# Nanobody design review: DUF427 domain-containing protein

The target is a DUF427 domain-containing protein.

Target sequence: MTLTDKIKSIFKHDIQDSASSSKMSAKAVVNGVVIAETDRYEKVEGNVYFPPESLKSDYFKTTETHTACPWKGLASYYTIDIGDGNPLVDAAWYYPEPKPAASNITGYVAFYKNKVQITA

Starting nanobody sequence: QVQLQESGGGLVQAGGSLRLSCAASGFISRFAKTGWYRQAPGKEREFVAAIFSDGTIYYADSVKGRFTISRDNAKNTVYLQMNSLKPEDTAVYYCAASYSSGPEGFDYWGQGTQVTVSS

Co-folded model of the target and the binder:
Amino acid sequence: MTLTDKIKSIFKHDIQDSASSSKMSAKAVVNGVVIAETDRYEKVEGNVYFPPESLKSDYFKTTETHTACPWKGLASYYTIDIGDGNPLVDAAWYYPEPKPAASNITGYVAFYKNKVQITA
Amino acid sequence: QVQLQESGGGLVQAGGSLRLSCAASGFISRFAKTGWYRQAPGKEREFVAAIFSDGTIYYADSVKGRFTISRDNAKNTVYLQMNSLKPEDTAVYYCAASYSSGPEGFDYWGQGTQVTVSS
């Protein structure tokens, strides 16, 4: 048994123990293009909320659309455009200034599942 | 095709209680959110309470601590228990539901049930 084999055995045991507690990553995909990916996300009301830094920002364009949620506050929207001639208008939302009960998703982005493929 | 029907409204003295029920024609467990709104004469419809499929509950500040929303999937019904009622609670109460958990409002609405709180 080489020294390299001993090191791999030690790391494999440690990795295996750590992997049993690992959180799976979340992805947002449009027509095969990954537009966001993160291992740090929040789940609220059955939606996966992605941190703003996980977005591939060139695909996202702010819009003037807003909707009000009684407990999360005022949602702002993005149009998603991957450059294929078919922009997804208002397909993602976020709360730049949420009400206190939703402070854990400040700036986080969620997607309509009928427009964007979400895995988590 | 989804129909919602409220019941349990009526006239009650201030300080009293009422329980509203909302029966759904489809399976209530398939909605992402269900809730209650109310509308007093000459005022806009206002949010009262909501319950989401993940069990999250939210109340308007004006009813928090006095009203309780719940659901019973086996009876296919959403409830609003209203305690310590005030004259200001007088309104038509509407049940609402949506298949979407997005930030937009509710897609399906009941006909409403009148609640009148006398002083």
């Amino acid at each position: 048994m080489t020294l390299t084999d001993k090191i791999k055995s030690i790391f494999k045991h440690d990795i295996q123990d750590s992997a049993s507690s690992s959180k799976m990553s979340a992805k947002a995909v449009v027509n095969g293009v990954v537009i966001a990916e993160t291992d740090r996300y929040e789940k609220v009301e059955g939606n996966v909320y992605f941190p703003p830094e996980s977005l591939k920002s060139d695909y996202f364009k702010t819009t003037e659309t807003h909707t009000a949620c009684p407990w999360k506050g005022l949602a702002s929207y993005y149009t998603i455009d991957i450059g294929d001639g078919n922009p997804l208008v208002d397909a993602a939302w976020y709360y730049p200034e949420p009400k206190p009960a939703a402070s854990n998703i400040t700036g986080y982005v969620a997607f309509y599942k009928n427009k964007v493929q979400i895995t988590a | 095709q989804v129909q919602l029907q409220e019941s349990g409204g009526g006239l009650v003295q201030a300080g009293g209680s009422l329980r509203l029920s909302c029966a759904a024609s489809g399976f209530i467990s398939r909605f992402a959110k269900t809730g209650w709104y109310r509308q007093a004469p000459g005022k806009e419809r206002e949010f009262v309470a909501a319950i989401f499929s993940d069990g999250t509950i939210y109340y308007a500040d004006s009813v928090k601590g006095r009203f309780t929303i719940s659901r019973d999937n086996a009876k296919n019904t959403v409830y609003l228990q209203m305690n310590s009622l005030k004259p200001e609670d007088t309104a038509v109460y509407y049940c609402a539901a949506s298949y979407s958990s997005g930030p937009e409002g509710f897609d399906y609405w009941g006909q409403g049930t009148q609640v009148t709180v006398s002083s």

Nothing here is measured in a lab: the structures and the effect of each change are computed predictions.

## CDR3 against target N47, W93 and Y112

Trial 1 makes the substitution S100L in the nanobody's CDR3 (numbering is sequential along each chain). The serine only grazes target Y112. The change is predicted to be harmless but no help, so the starting sequence remains the working design. Leucine finds no lasting contact, which suggests that its extra hydrophobic surface has nothing to cover. Elsewhere, binder A50 comes to rest on target W71.

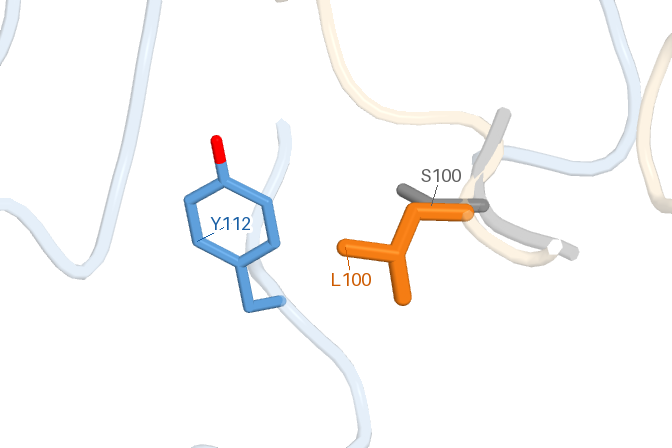
S100L beside target Y112, with the old side chain in gray, the new one in orange and the target in blue. Only one of the repeated predictions is pictured each time, with dashes for its possible hydrogen bonds; the text counts only contacts that most of the models share.

Trial 2 tests S101K, replacing a serine that hydrogen bonds to target N47 through both backbone and side chain. This is predicted to diminish binding, and the variant has no reliable bound arrangement. Lysine may be too long to reproduce the close bonding, and its charge may sit poorly near target K113.

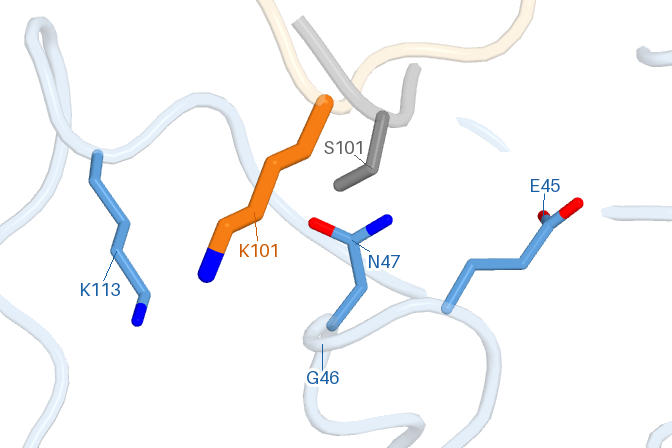
S101K with target E45, G46, N47 and K113.

Trial 3 pairs S100A with E104A. Binder S100 hardly reaches target Y112, whereas E104 lies against that tyrosine and hydrogen bonds to it. The pair is predicted to be harmful, and the binder's placement becomes uncertain. Losing the glutamate's contacts is the likelier cause, though neither substitution is tested alone.

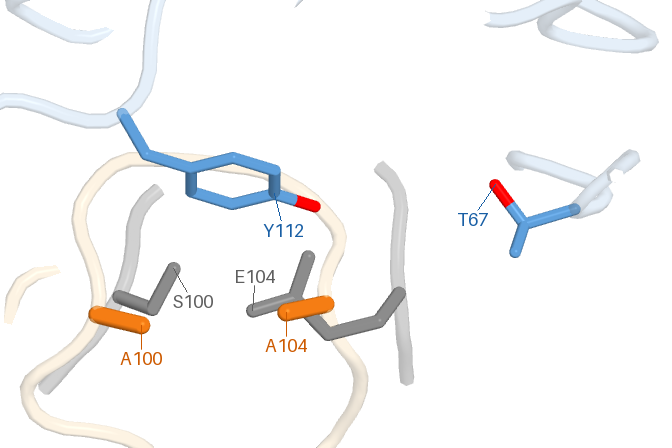
S100A and E104A overlaid on the earlier pose, with target T67 and Y112.

In trial 4, P103L replaces a proline nestled against target A75, Y77 and W93. Leucine is predicted to diminish binding, and no dependable complex emerges. Proline both restrains a loop and offers a compact ring to aromatic neighbours, and leucine probably does neither job as well.

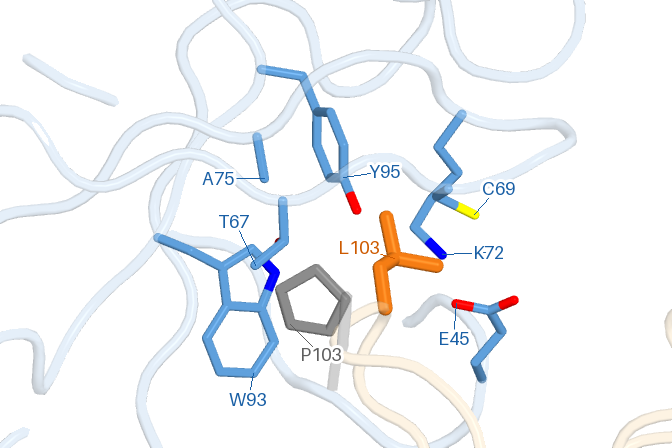
P103L overlaid on the earlier pose, among target residues including T67, A75, W93 and Y95.

## CDR2 at target E45 and W71, and the middle of CDR3

Trial 5 introduces F52T in CDR2, where the phenylalanine rests on target E45 and W71. The substitution is predicted to boost binding and enters the working design. Threonine keeps the contact with E45 but leaves W71. Meanwhile, binder A50 meets W71, and binder Y58 gains a hydrogen bond to E45. A side chain bearing a hydroxyl may suit this acidic neighbourhood better than a purely hydrophobic one.

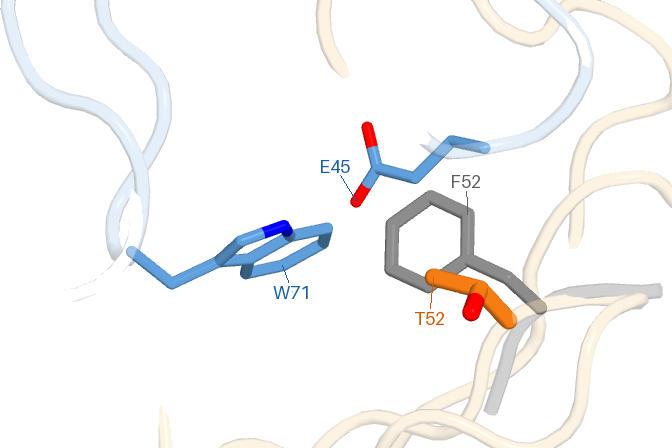
F52T with target E45 and W71.

Trial 6 combines D54E and G102N. Binder D54 just brushes target E45, as G102 does target W93 and Y112. Together they are predicted to be very harmful, leaving no trustworthy pose. The CDR3 turn may need glycine's small size or backbone freedom, or the longer acid may be repelled by E45; the two effects cannot be separated.

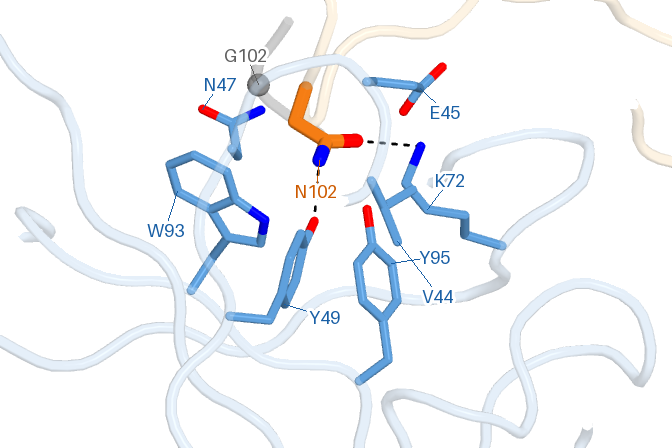
G102N among target residues including E45, N47, W93 and Y95.

Trial 7 makes S101N, at the serine that hydrogen bonds to target N47. In this design, asparagine is predicted to diminish binding. It keeps the N47 bonds, adds others to the backbone of target F111 and K113, and leans on K113. However, the binder shifts: its framework F47 leaves target P70, and its A50 and Y58 leave target W71. The local gains apparently fail to repay the packing lost elsewhere, and serine stays.

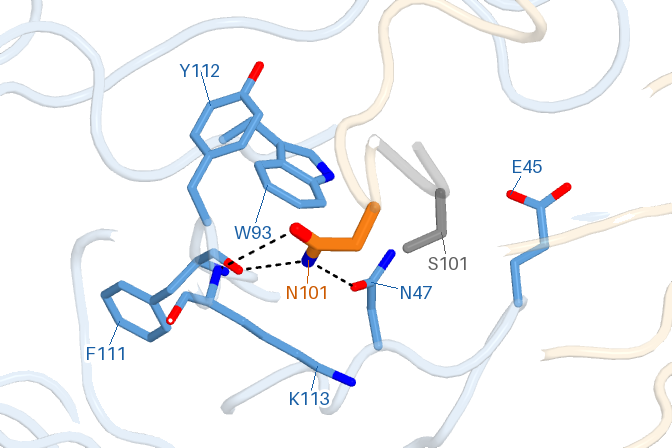
S101N with target residues including N47, F111, Y112 and K113.

Trial 8 joins T52L to G102S. The threonine sits against target E45, and the glycine skims target W93 and Y112. This combination is predicted to diminish binding sharply, and its contacts cannot be read with confidence. Leucine would put a wholly nonpolar group beside a carboxylate, while serine could crowd the CDR3 turn. Either or both may be responsible.

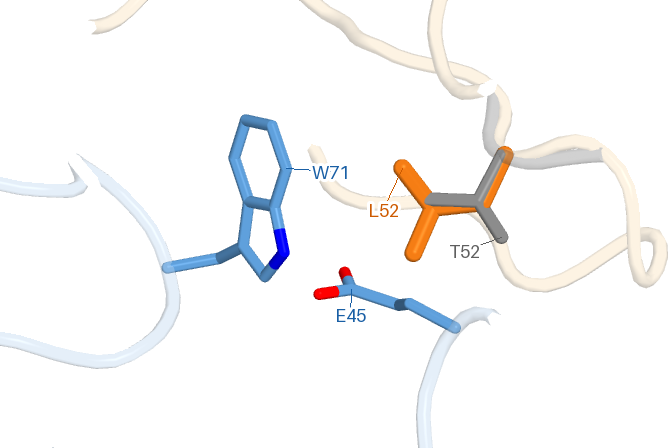
T52L overlaid on the earlier pose, with target E45 and W71.

Trial 9 makes T52Y and T56S. Binder T52 touches target E45, while T56 has no consistent partner. The pair is predicted to be helpful, and both are carried forward. Y52 spans target E45 and W71, S56 reaches E45, and binder D54 now rests on target G46 and hydrogen bonds to its backbone. Tyrosine plausibly restores aromatic packing while keeping a polar tip, but the gain cannot be assigned to it alone.

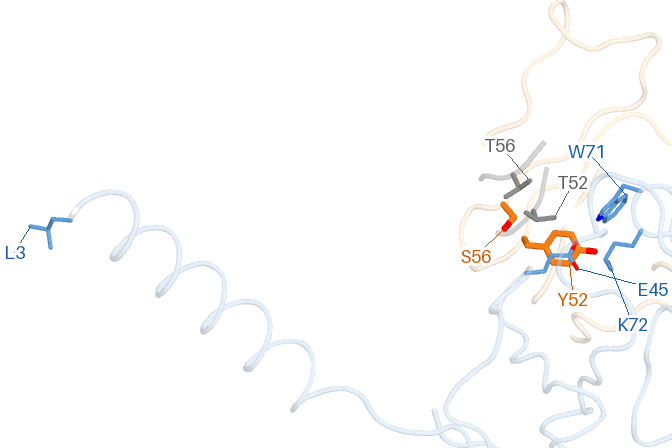
T52Y and T56S with target L3, E45, W71 and K72.

Trial 10 changes two tyrosines, through Y52G and Y58F. Both lie against target E45 and W71, and Y58 also hydrogen bonds to E45. The result is predicted to be strongly harmful. Glycine holds no stable contact, and F58 touches target W71 and A101 but no longer E45. New contacts from binder Y37 to target P70 and from binder P103 to target Y112 do not compensate. The likely cost is that both positions let go of E45 at once.

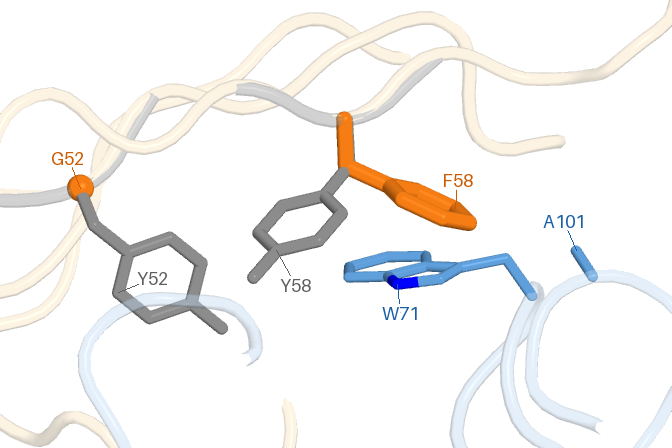
Y52G and Y58F with target W71 and A101, the old binder superposed on the new pose.

## CDR1 and the neighbouring CDR2

Trial 11 tests T34V at a CDR1 position with no sustained target contact. It is predicted to leave binding about the same, and threonine is kept. Valine makes no lasting contact either, so exchanging a hydroxyl for a methyl here probably goes unnoticed by the target.

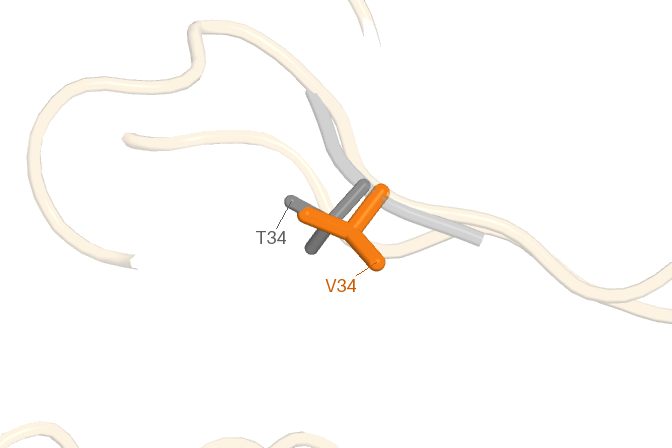
T34V, with no target residue near enough to be drawn.

Trial 12 brings in Y52K and S56H. Both existing residues touch target E45, and the tyrosine also meets target W71. These substitutions are predicted to diminish binding greatly, with no credible docking to inspect. Although lysine could in principle pair with E45, it lacks the flat ring that rests on W71, and histidine may be too bulky at position 56. A complementary charge does not appear to be enough.

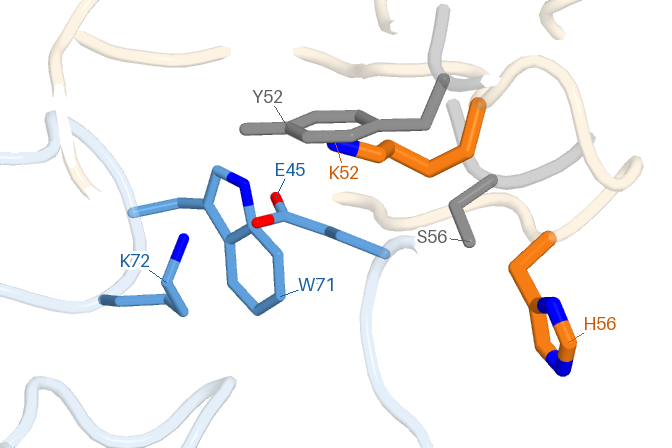
Y52K and S56H with target E45, W71 and K72.

## CDR3 along target F111 to K113, and the CDR2 edge

In trial 13, S100D replaces the serine at the fringe of target Y112. Aspartate is predicted to be very harmful, yet it touches Y112 just as lightly. The hydrogen bond to target E45 passes from binder Y58 to Y52, and binder P103 gains contact with Y112. These small changes do not explain so large a loss. One possibility is that the loop, which already carries E104, tolerates another negative charge poorly.

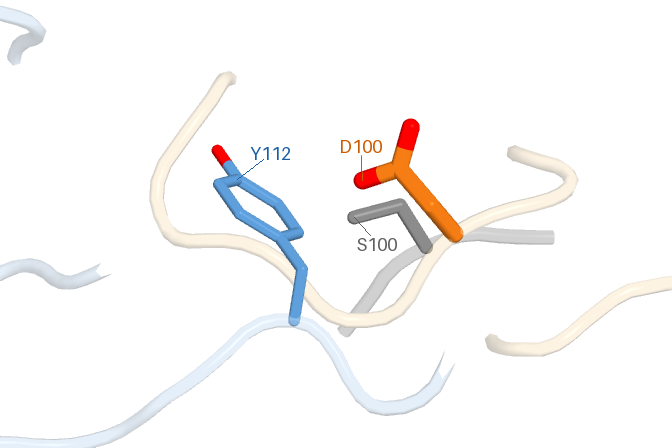
S100D beside target Y112.

Trial 14 tests P103Y at the proline seated against target A75, Y77 and W93. Tyrosine is predicted to diminish binding severely, and the nanobody cannot be placed with confidence. Taken with P103L, this suggests that the site depends on proline's size and backbone shape, which neither a larger aliphatic nor an aromatic side chain supplies.

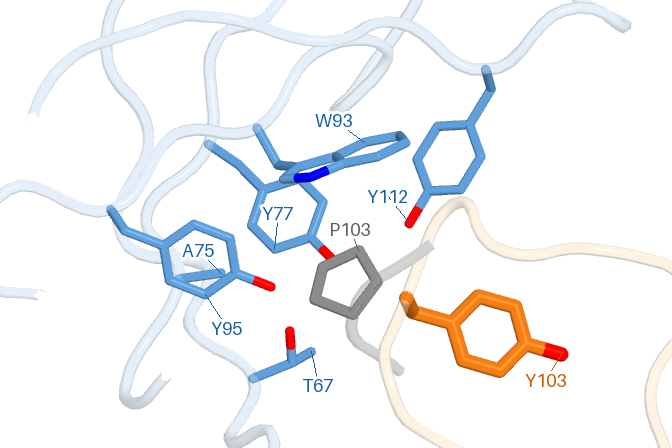
P103Y overlaid on the earlier pose, among target residues including A75, Y77, W93 and Y112.

Trial 15 combines Y58D with S101N. Binder Y58 rests on target E45 and W71 and hydrogen bonds to E45, while S101 bonds to target N47. The pair is predicted to boost binding greatly, and both join the working design. N101 keeps the N47 bonds, adds bonds to the backbone of target F111 and K113, and lies against Y112 and K113. The binder shifts, bringing its Y52 onto target G46 and its D54 into a salt bridge with target K43. D54 gives up its E45 contact and G46 hydrogen bond, and binder F47 leaves target P70.

Binder D58 itself ends up near the like charge of target E45, which should be unfavourable. Since S101N alone is predicted to be harmful in trial 7, context seems decisive. Removing the large Y58 ring may let the binder settle where asparagine fits best, but Y52 and S56 are also new since that trial, and Y58D is not tested alone.

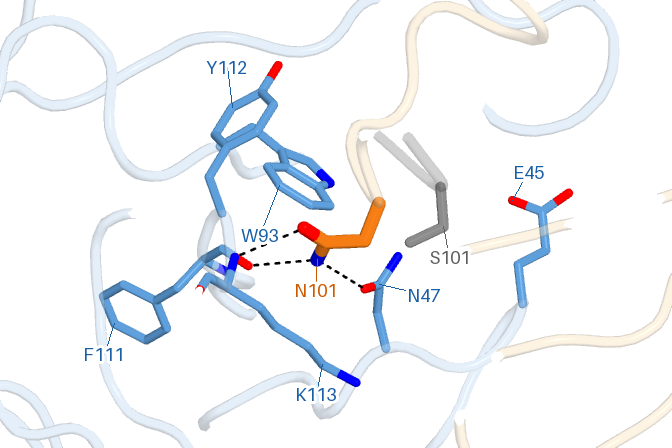
S101N with target E45, N47, W93, F111, Y112 and K113.

Trial 16 makes S53L and N101Y. Binder S53 has only a glancing contact with target K113, while N101 bonds to target N47 and the backbone of F111 and K113. The two are predicted to be highly harmful together. Leucine finds no steady partner, and Y101 lies on target Y112, K113 and N114 without any of those hydrogen bonds. The binder moves, and although its Y52 gains a bond to the target G46 backbone, it loses the D54 salt bridge and E104's packing on target Y112. Aromatic bulk seems a poor replacement for the amide's network, though S53L may contribute.

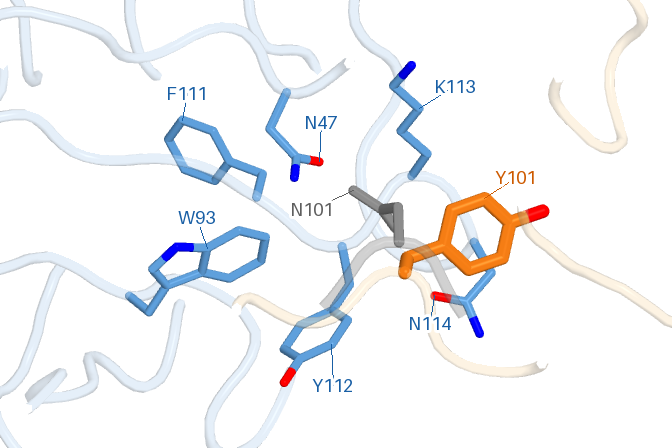
N101Y with target residues including N47, Y112, K113 and N114.

Trial 17 tests E104D, shortening the glutamate that lies along target Y112 and hydrogen bonds to it. The substitution is predicted to diminish binding and is not kept. Aspartate loses Y112 and only grazes target T67 as the binder shifts. Because the charge is unchanged, reach is probably what matters.

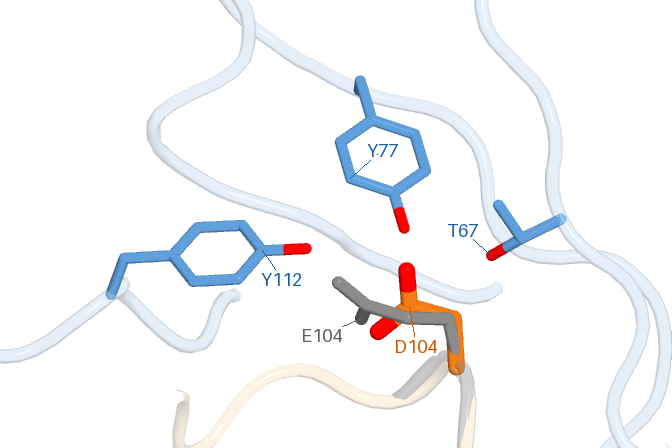
E104D with target T67, Y77 and Y112.

## The whole interface

The best design is the one from trial 15, which differs from the start by F52Y, T56S, Y58D and S101N. It is predicted to bind far better than the starting nanobody, and its interface is modelled with confidence.

Final sequence: QVQLQESGGGLVQAGGSLRLSCAASGFISRFAKTGWYRQAPGKEREFVAAIYSDGSIDYADSVKGRFTISRDNAKNTVYLQMNSLKPEDTAVYYCAASYSNGPEGFDYWGQGTQVTVSS

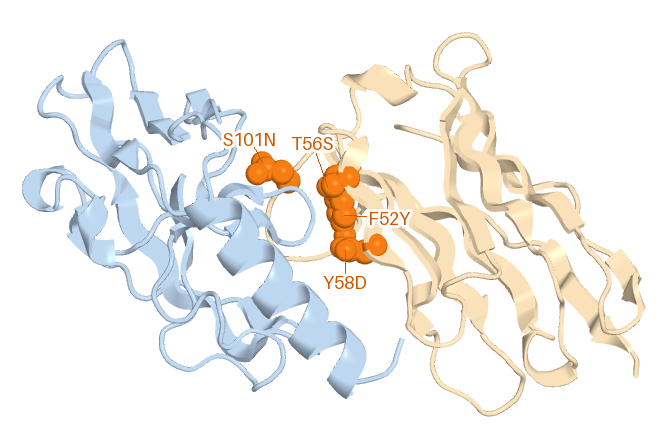
The final complex, with the target in pale blue, the binder in pale orange and the side chains that differ from the start as orange spheres.

The predictions favor a CDR3 anchored at positions 101, 103 and 104. Position 101 calls for a compact, neutral side chain that hydrogen bonds to target N47. Asparagine also reaches the backbone of target F111 and K113, but is favored only alongside the CDR2 substitutions. Position 103 calls for proline against target W93 and Y112, and position 104 for a glutamate long enough to bond to Y112. Glycine is the safest choice at 102, although its replacements are tested only in pairs.

In CDR2, the favored combination has Y52 against target E45 and G46, D54 paired with target K43, serine at 56 and aspartate at 58. The evidence supports that set as a whole, and shows no benefit from D58's charge in itself.

The predictions argue against long or bulky residues at 101 and 103, aspartate at 100, and a shorter side chain at 104. Leucine, glycine and lysine at 52 are also suspect, though each comes with a second substitution. Adding hydrophobicity at binder positions 34 and 100 brings no predicted gain.